Reading a Nanobody Interface, One Design at a Time

The target is a Regulator of ribonuclease activity B domain-containing protein from *Sphingomonas*, possibly one domain of it. The binder is a nanobody of 126 residues. All structures and binding changes described here are a computational model's predictions, not observations.

Target sequence: MTDEQLAEHFAEDDTLLEHLAGDGDRHEIPRDVDVGFVGDPEKLEALADALEAQGWDADEVYEGDDGEHVLEVVREQAITRELIHALTAGMLQIAEKYGVTYDGWGCHLEAGTDH

Starting binder sequence: QVQLQESGGGLVQAGGSLRLSCAASGNKAKLYMMGWYRQAPGKERELVASILTSGSWIYADSVKGRFTISRDNAKNTVYLQMNSLKPEDTAVYYCAAASEDDLDSTGLSGSSLPYWGQGTQVTVSS

Predicted complex (target, then binder):
Amino acid sequence: MTDEQLAEHFAEDDTLLEHLAGDGDRHEIPRDVDVGFVGDPEKLEALADALEAQGWDADEVYEGDDGEHVLEVVREQAITRELIHALTAGMLQIAEKYGVTYDGWGCHLEAGTDH
Amino acid sequence: QVQLQESGGGLVQAGGSLRLSCAASGNKAKLYMMGWYRQAPGKERELVASILTSGSWIYADSVKGRFTISRDNAKNTVYLQMNSLKPEDTAVYYCAAASEDDLDSTGLSGSSLPYWGQGTQVTVSS
Repeated sequence: MTDEQLAEHFAEDDTLLEHLAGDGDRHEIPRDVDVGFVGDPEKLEALADALEAQGWDADEVYEGDDGEHVLEVVREQAITRELIHALTAGMLQIAEKYGVTYDGWGCHLEAGTDH
Repeated sequence: QVQLQESGGGLVQAGGSLRLSCAASGNKAKLYMMGWYRQAPGKERELVASILTSGSWIYADSVKGRFTISRDNAKNTVYLQMNSLKPEDTAVYYCAAASEDDLDSTGLSGSSLPYWGQGTQVTVSS
């Protein structure tokens, strides 16, 4: 992963965070954050074990609509810019180590319950 | 210069499923973000789901676990698979999109996106 490729991922993260903020998201409020990976199912299962050891909840590997196998993991966290950049960098690194592809992160909009 | 065309709406009974499609055309080079918003009569337009070219996504809390957004970058098309539909999902569903340059503007909310489809009606009967 080159520094330029990492910066492109961070720019994508910033875009999503700005979109969320424009729709009223309060980034500091923890919520479930999902991370996706695609690749060989045996490698995804090994990755799931490694991420569970780090405190992520991993779903069963499944075959998606396009025939690619998918792993999704979830953990509760805030989505401040600093935290999301750390998440993205860490997930790109571990995906490379396990020979699978990082497929982005997602969450629900969290505007809080009180004005 | 970008035109968005929704399809796949209709009438369905509660518990049913629909799949919406939104095809983008025009001479804009790339759309960075595509998404679905909905508006019921007398209510404000609200986010349903958004997806980036990178694969990152957002869902409204009310549709989490029931709706799935996906994207075919080769066809410039975004899909919304809607399962376990409820009467409160009844609304006009709009496709919306922005390019990278458009996301730098003030008002980065869903209502500020520069490209919108004409909408497709989804009606869920009880």

Both chains are numbered sequentially as shown. The starting design lies across a target helix (E12 to D23) and neighbouring strands (D32 to D34, D103 to H108). Binder CDR2 does most of the work. Its L52 and I58 pack against target L16, W57 packs on target D34, W105 and G106, and the backbones of W57 and Y59 pair with the target strand at W105, C107 and L109. From the framework, K64 forms a salt bridge with target D32. CDR1 and CDR3 add contacts around target T15, H19, G22 and D23.

Each design below changes the parent sequence, meaning the best design so far. A design becomes the new parent only if its predicted binding improves. Try answering each question before reading on.

1. I hope you don't mind my asking, but do M33Y, S54K and W57L reduce how well the binder is predicted to hold the target? In the parent sequence, M33 packs on target H19, S54 only grazes E12 and D103, and W57 packs on D34, W105 and G106 while its backbone pairs with W105 and C107. Yes, the predicted hold is greatly reduced, and the model no longer places the binder with confidence. One likely reason is that leucine lacks the flat aromatic ring that tryptophan lays against the strand, though the three substitutions were not separated.

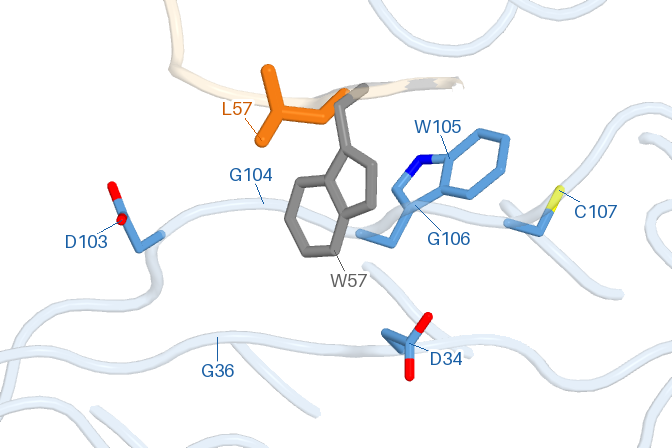
Binder W57->L near target D34, W105, G106 and C107, with the old side chain in gray, the new one in orange and the target's residues in blue. Dashes in these pictures mark polar contacts in a single prediction; the discussion ignores those that don't recur across predictions.

2. Is predicted binding gained or reduced with S56->L, W57->F and L108->P? In the parent sequence, the S56 side chain hydrogen-bonds to the backbone of target W105, W57 makes the contacts described above, and L108 lightly touches E18 and H19. Gained, by a large margin, so this design becomes the parent sequence. L56 now packs on target E12, L16, G104 and W105, F57 keeps every contact W57 had, and P108 touches nothing steadily. L52 also gains packing on T15, while Y32, Y37 and L103 each lose a contact. The new nonpolar packing by L56 probably helps, but the credit belongs to the set.

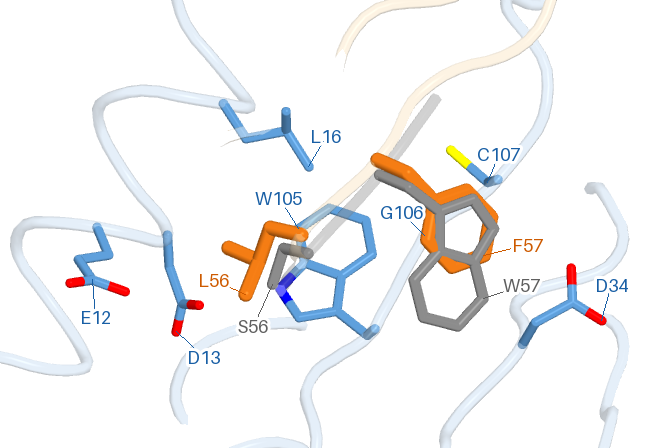
Binder S56->L and W57->F beside target E12, L16, D34, W105 and G106.

3. In which direction do F57->D, Y59->Q, T106->S and S109->Y push predicted binding? F57 packs on target D34, W105 and G106, and the backbones of F57 and Y59 pair with the strand. S109 brushes G22, and T106 has no steady contact. Sharply downward, with no trustworthy placement of the complex. Aspartate at 57 would put a negative charge near target D34, also negative, which may contribute.

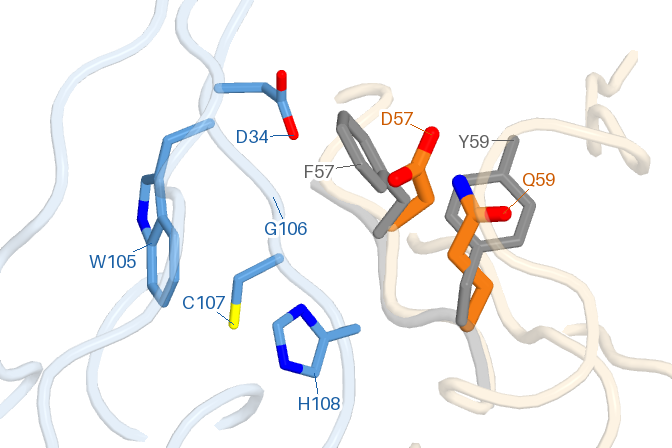
Binder F57->D and Y59->Q laid onto the parent's pose, near target D34, W105, G106, C107 and H108.

4. What do L56->I, F57->S, I58->V and G110->Y do to the predicted strength of the complex? L56 packs on target E12, L16, G104 and W105, F57 sits against D34, W105 and G106, I58 packs on L16, H19 and L20, and G110 lightly touches H19, G22 and D23. They weaken it severely, and the model cannot settle on a pose. Serine at 57 is small and polar, so the loss of aromatic packing is a plausible cause, but the other three changes may share the blame.

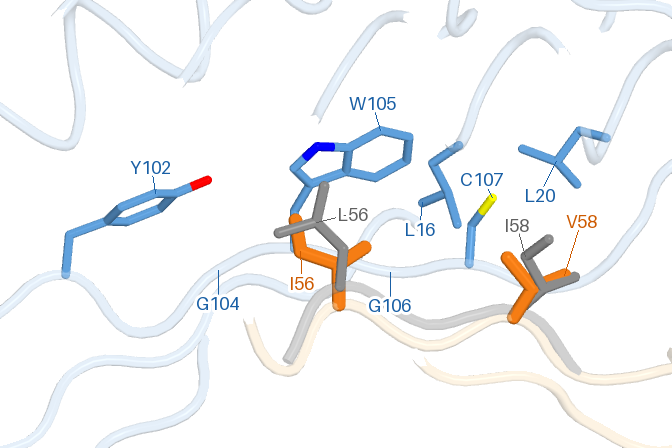
Binder L56->I and I58->V laid onto the parent's pose, near target L16, L20, G104, W105 and G106.

5. True or false: Y32->N, M33->L and L56->A would boost the binder's predicted affinity for the target. Y32 packs on target T15, M33 on H19, and L56 on E12, L16, G104 and W105. False; predicted affinity falls a long way. L33 still packs on H19 and L103 gains packing on T15, but N32 only grazes E12 and T15, and A56 only grazes L16 and W105. Alanine is probably too short to fill leucine's place, and the weaker contact at 32 may add to the loss.

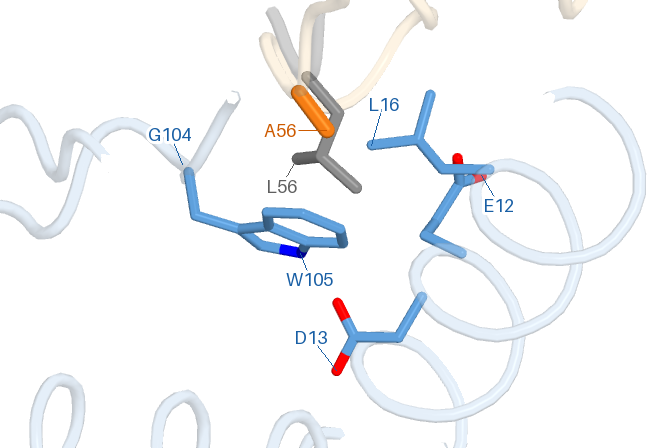
Binder L56->A near target E12, D13, L16, G104 and W105.

6. I hope you don't mind my asking, but do L52->R, Y59->L, P108->R and S109->V reduce how well the binder is expected to hold on? L52 packs on target T15 and L16, Y59 pairs through its backbone with C107 and L109, S109 brushes G22, and P108 has no steady contact. Yes, the expected hold drops dramatically, and the modelled pose is unreliable. A charged arginine is a poor stand-in for a nonpolar leucine beside target L16, which may be part of the story.

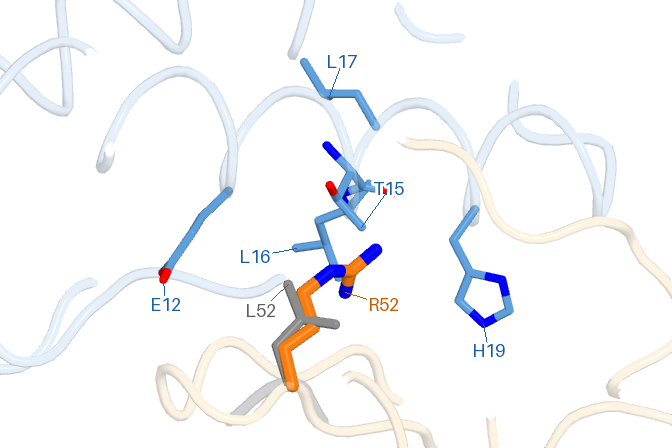
Binder L52->R laid onto the parent's pose, near target E12, T15, L16 and H19.

7. Is predicted binding gained or reduced with S54->T, L56->F and S109->P? S54 hydrogen-bonds to target E12, L56 packs on E12, L16, G104 and W105, and S109 lightly touches G22. Reduced, and heavily, with the complex no longer confidently placed. Phenylalanine is nonpolar like leucine but larger, so it may not fit at 56; which substitution matters most stays open.

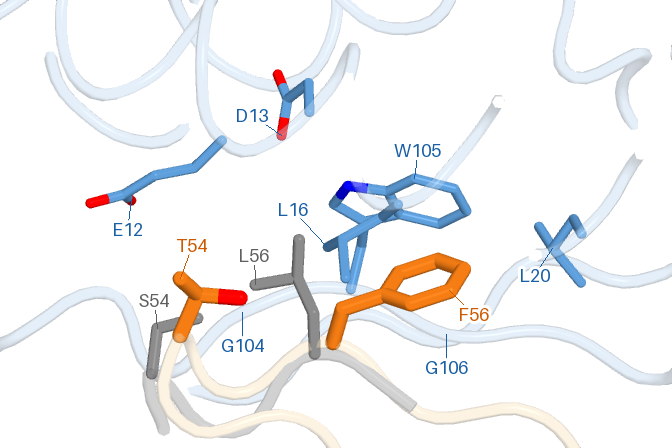
Binder L56->F and S54->T near target E12, L16, L20, G104 and W105.

8. In which direction do Y59->S and T106->P push predicted binding? Y59 pairs through its backbone with target C107 and L109, and T106 makes no steady contact. Downward, clearly though not drastically. S59 keeps the same backbone pairing and P106 still touches nothing, so the listed contacts do not explain the loss. Serine's lack of tyrosine's bulky ring is one possibility.

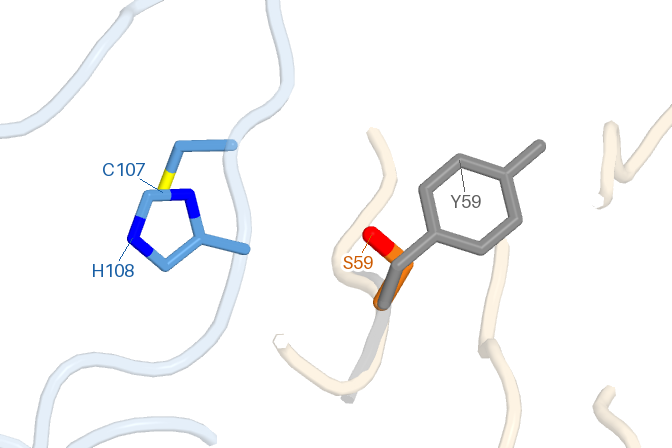
Binder Y59->S near target C107 and H108.

9. What do M33->L and L103->I do to the predicted strength of the complex? M33 packs on target H19, and L103 barely reaches T15. They strengthen it clearly, and this design becomes the parent sequence. L33 still packs on H19, while I103 now packs on T15. Elsewhere, S50 gains packing on H19, and the backbone of P108 gains a hydrogen bond to H19. The fuller contact around T15 and H19 likely helps, though the pair was tested together.

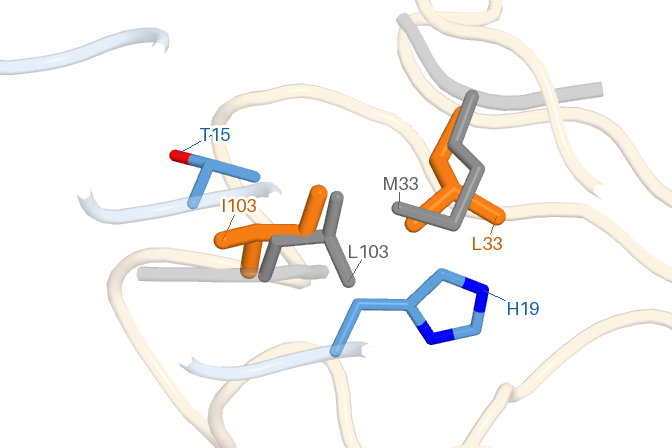
Binder M33->L and L103->I near target T15 and H19.

10. True or false: Y32->S, S54->N, F57->D and Y59->S would boost the binder's predicted affinity. Y32 packs on target T15, S54 hydrogen-bonds to E12, F57 packs on D34, W105 and G106, and Y59 pairs through its backbone with C107 and L109. False; predicted affinity collapses, along with confidence in the pose. As before, an aspartate at 57 would face like charge at target D34, a reasonable but unisolated explanation.

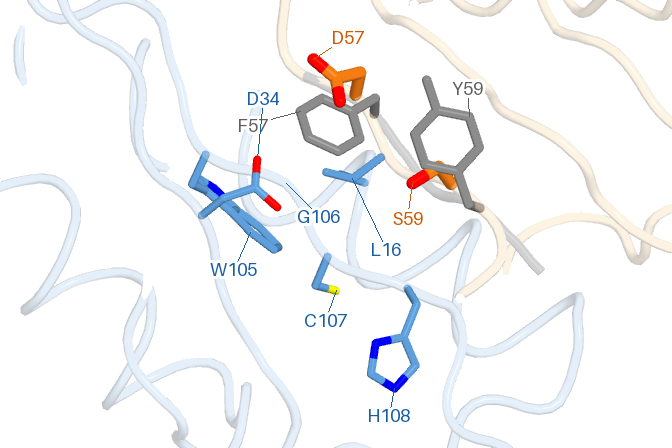
Binder F57->D and Y59->S near target L16, D34, W105, G106, C107 and H108.

11. I hope you don't mind my asking, but do S54->K, S109->Q and G110->P reduce how firmly the binder is predicted to hold? S54 hydrogen-bonds to target E12, S109 skims H19 and G22, and G110 skims H19 and D23. Yes, by a great deal, and no dependable pose emerges. Lysine's positive charge ought to suit E12, so charge alone does not account for this. Replacing flexible glycine with rigid proline may disturb the loop.

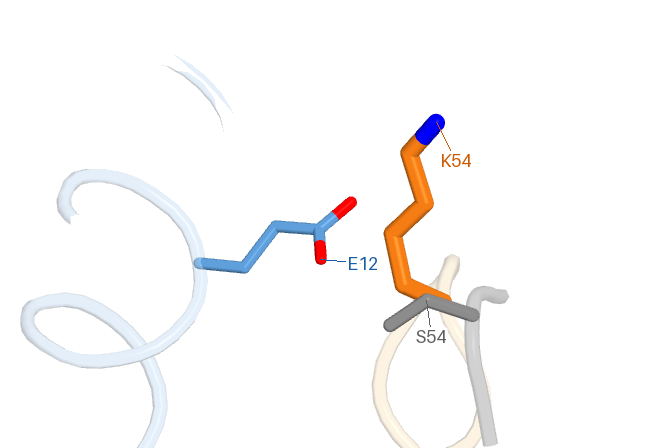
Binder S54->K laid onto the parent's pose, near target E12.

12. Is predicted binding gained or reduced with S50->R, S54->I, S111->Q and L113->I? S50 hydrogen-bonds to target H19 and packs on it, S54 hydrogen-bonds to E12, and S111 and L113 have no steady contact. Reduced, again by a wide margin and without a confident placement. Isoleucine's side chain cannot hydrogen-bond to E12 as serine's can, which may be one factor among the four.

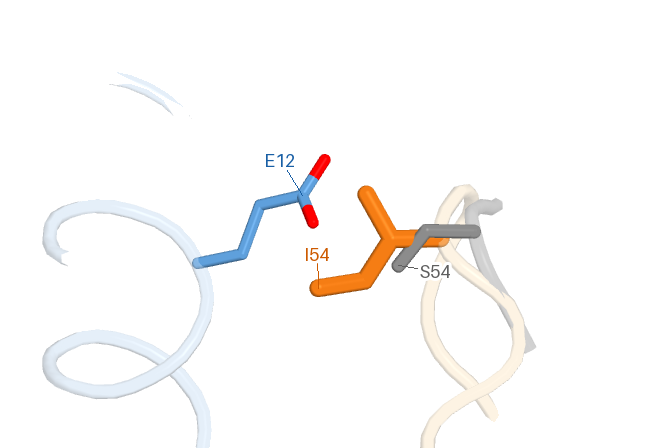
Binder S54->I laid onto the parent's pose, near target E12.

13. In which direction do L33->T, S50->A, L52->F and L56->F push predicted binding? L33 packs on target H19, S50 hydrogen-bonds to H19 and packs on it, L52 packs on T15 and L16, and L56 packs on E12, L16, G104 and W105. Far downward, and the model loses its grip on the pose. Two larger phenylalanines may crowd a surface where leucines fit, but four changes at once leave the cause unsettled.

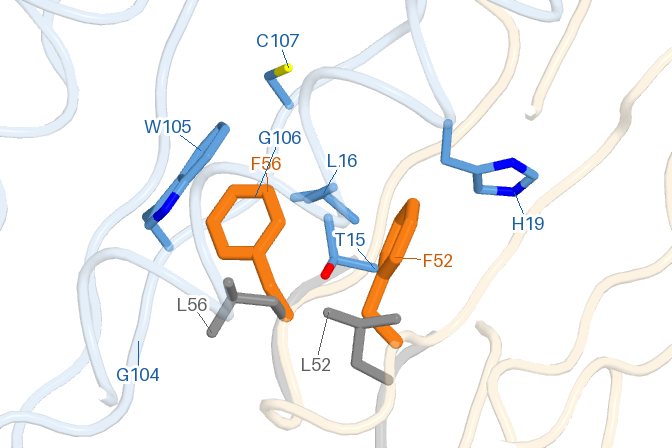
Binder L56->F and L52->F laid onto the parent's pose, near target T15, L16, H19, G104 and W105.

14. What do L52->M, P108->H and G110->N do to the predicted strength of the complex? L52 packs on target T15 and L16, P108 packs on E18 and H19 with a backbone hydrogen bond to H19, and G110 grazes H19 and D23. They weaken it, plainly but not drastically. M52 adds E12 to its contacts and N110 gains a backbone hydrogen bond to D23, yet H108 only brushes G22 and S50 stops packing on H19. The lost contact at H19 may outweigh the gains.

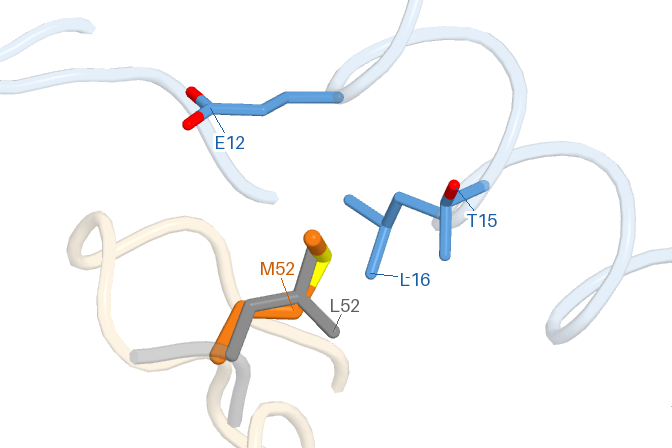
Binder L52->M near target E12, T15 and L16.

15. True or false: T53->P and S109->R would boost the binder's predicted affinity. T53 has no steady contact, and S109 lightly touches target H19 and G22. False; predicted affinity drops steeply. P53 still makes no steady contact, R109 only grazes H19, and the P108 backbone loses its hydrogen bond to H19. Arginine's size and charge may suit this spot poorly, but the contact changes look small beside so large a drop.

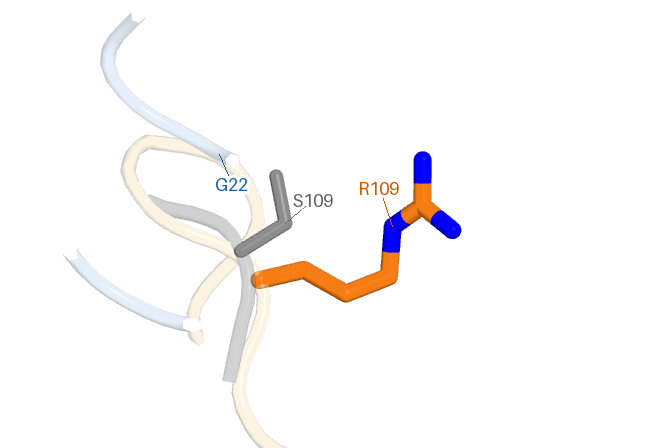
Binder S109->R near target G22.

16. I hope you don't mind my asking, but do Y32->S and L52->F reduce how well the binder is predicted to hold the target? Y32 packs on target T15, and L52 packs on T15 and L16. Yes, very markedly. F52 keeps both contacts, but S32 makes no steady one. Y59 gains packing on H108, while L47 loses D23 and S50 loses its packing on H19. Serine is probably too small to replace tyrosine against T15, although phenylalanine's effect was not isolated.

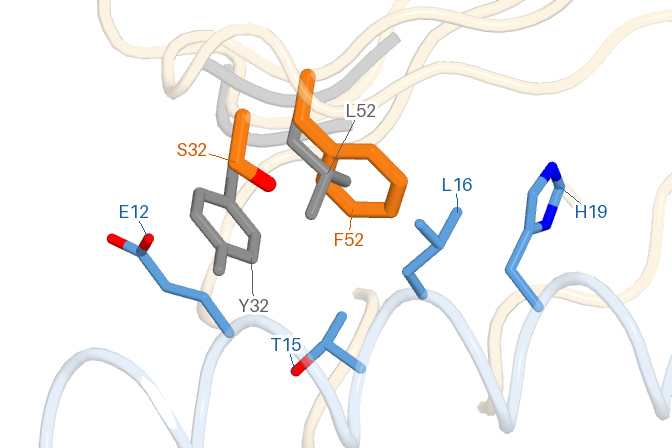
Binder L52->F and Y32->S near target E12, T15, L16 and H19.

17. Is predicted binding gained or reduced with Y32->H and L33->T? Y32 packs on target T15, and L33 packs on H19. Neither; it is about unchanged, so the parent sequence stays. H32 still packs on T15 and adds a hydrogen bond to E12, while T33 only grazes H19. Y37 gains a hydrogen bond to H19 and S54 packs on E12, but P108 loses both its contacts with H19. Gains and losses may simply offset.

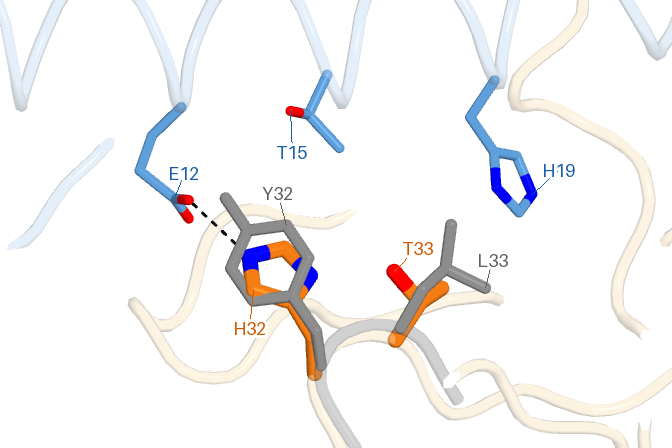
Binder Y32->H and L33->T near target E12, T15 and H19.

18. In which direction do T53->P, G55->N, I58->V and E100->K push predicted binding? I58 packs on target L16, H19, L20 and L109, while T53, G55 and E100 make no steady contact. Upward, clearly, and this design becomes the parent sequence. N55 now hydrogen-bonds to D103, P53 grazes E12, and V58 trades H19 for H108 while keeping its other contacts. L52 gains packing on E12, and the S54 backbone gains a hydrogen bond to it. Asparagine's polar side chain, where glycine had none, plausibly helps; K100 touches nothing, so its role is unclear.

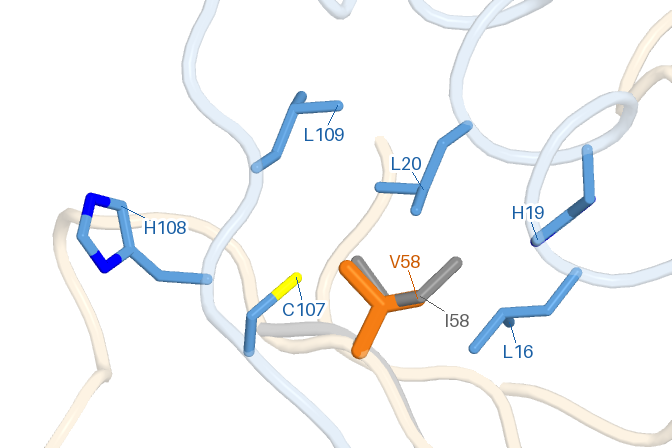
Binder I58->V near target L16, H19, L20, H108 and L109.

That last design is the overall best, and its predicted binding is far stronger than the starting design's.

Final binder sequence: QVQLQESGGGLVQAGGSLRLSCAASGNKAKLYLMGWYRQAPGKERELVASILPSNLFVYADSVKGRFTISRDNAKNTVYLQMNSLKPEDTAVYYCAAASKDDIDSTGPSGSSLPYWGQGTQVTVSS

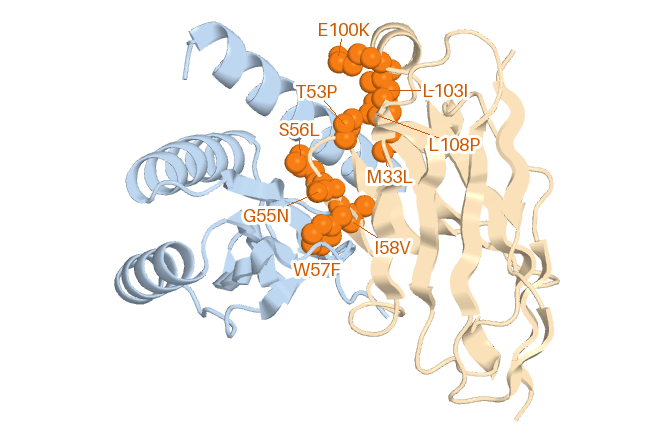
The whole final complex, with the target in pale blue, the binder in pale orange, and the side chains that differ from the start shown as orange spheres.

What does this target want from a binder? The predictions favor a CDR2 that lies along the strand at target W105 to C107 and reaches the helix at E12 to L20. Position 57 should be aromatic: tryptophan and phenylalanine make the same contacts, while leucine, serine and aspartate appear only in much weaker designs. Leucine is favored at 56 and 52. At 56, alanine, isoleucine and phenylalanine all accompany large losses; at 52, so do arginine and phenylalanine, and methionine accompanies a milder one. Position 58 wants a branched nonpolar residue, with valine appearing in both a failed set and the best design.

Small polar serines are favored at 50, facing target H19, and at 54, facing E12. Asparagine at 55 can reach D103. Tyrosine is the safest choice at 59, even though its listed contacts run through the backbone. In CDR1, position 32 favors an aromatic ring, tyrosine or histidine, against T15, and 33 favors leucine against H19, with threonine less certain. In CDR3, isoleucine at 103 suits T15, and proline at 108 can reach H19. Keeping serine at 109 and glycine at 110 looks prudent, since every replacement there came in a weaker design. Framework K64, paired with target D32, was never varied and is worth keeping.

Avoid acidic side chains facing D34, charge beside L16, and extra bulk where leucine already fits. Most substitutions were tested in groups, so treat these as leanings in the predictions, not proven rules.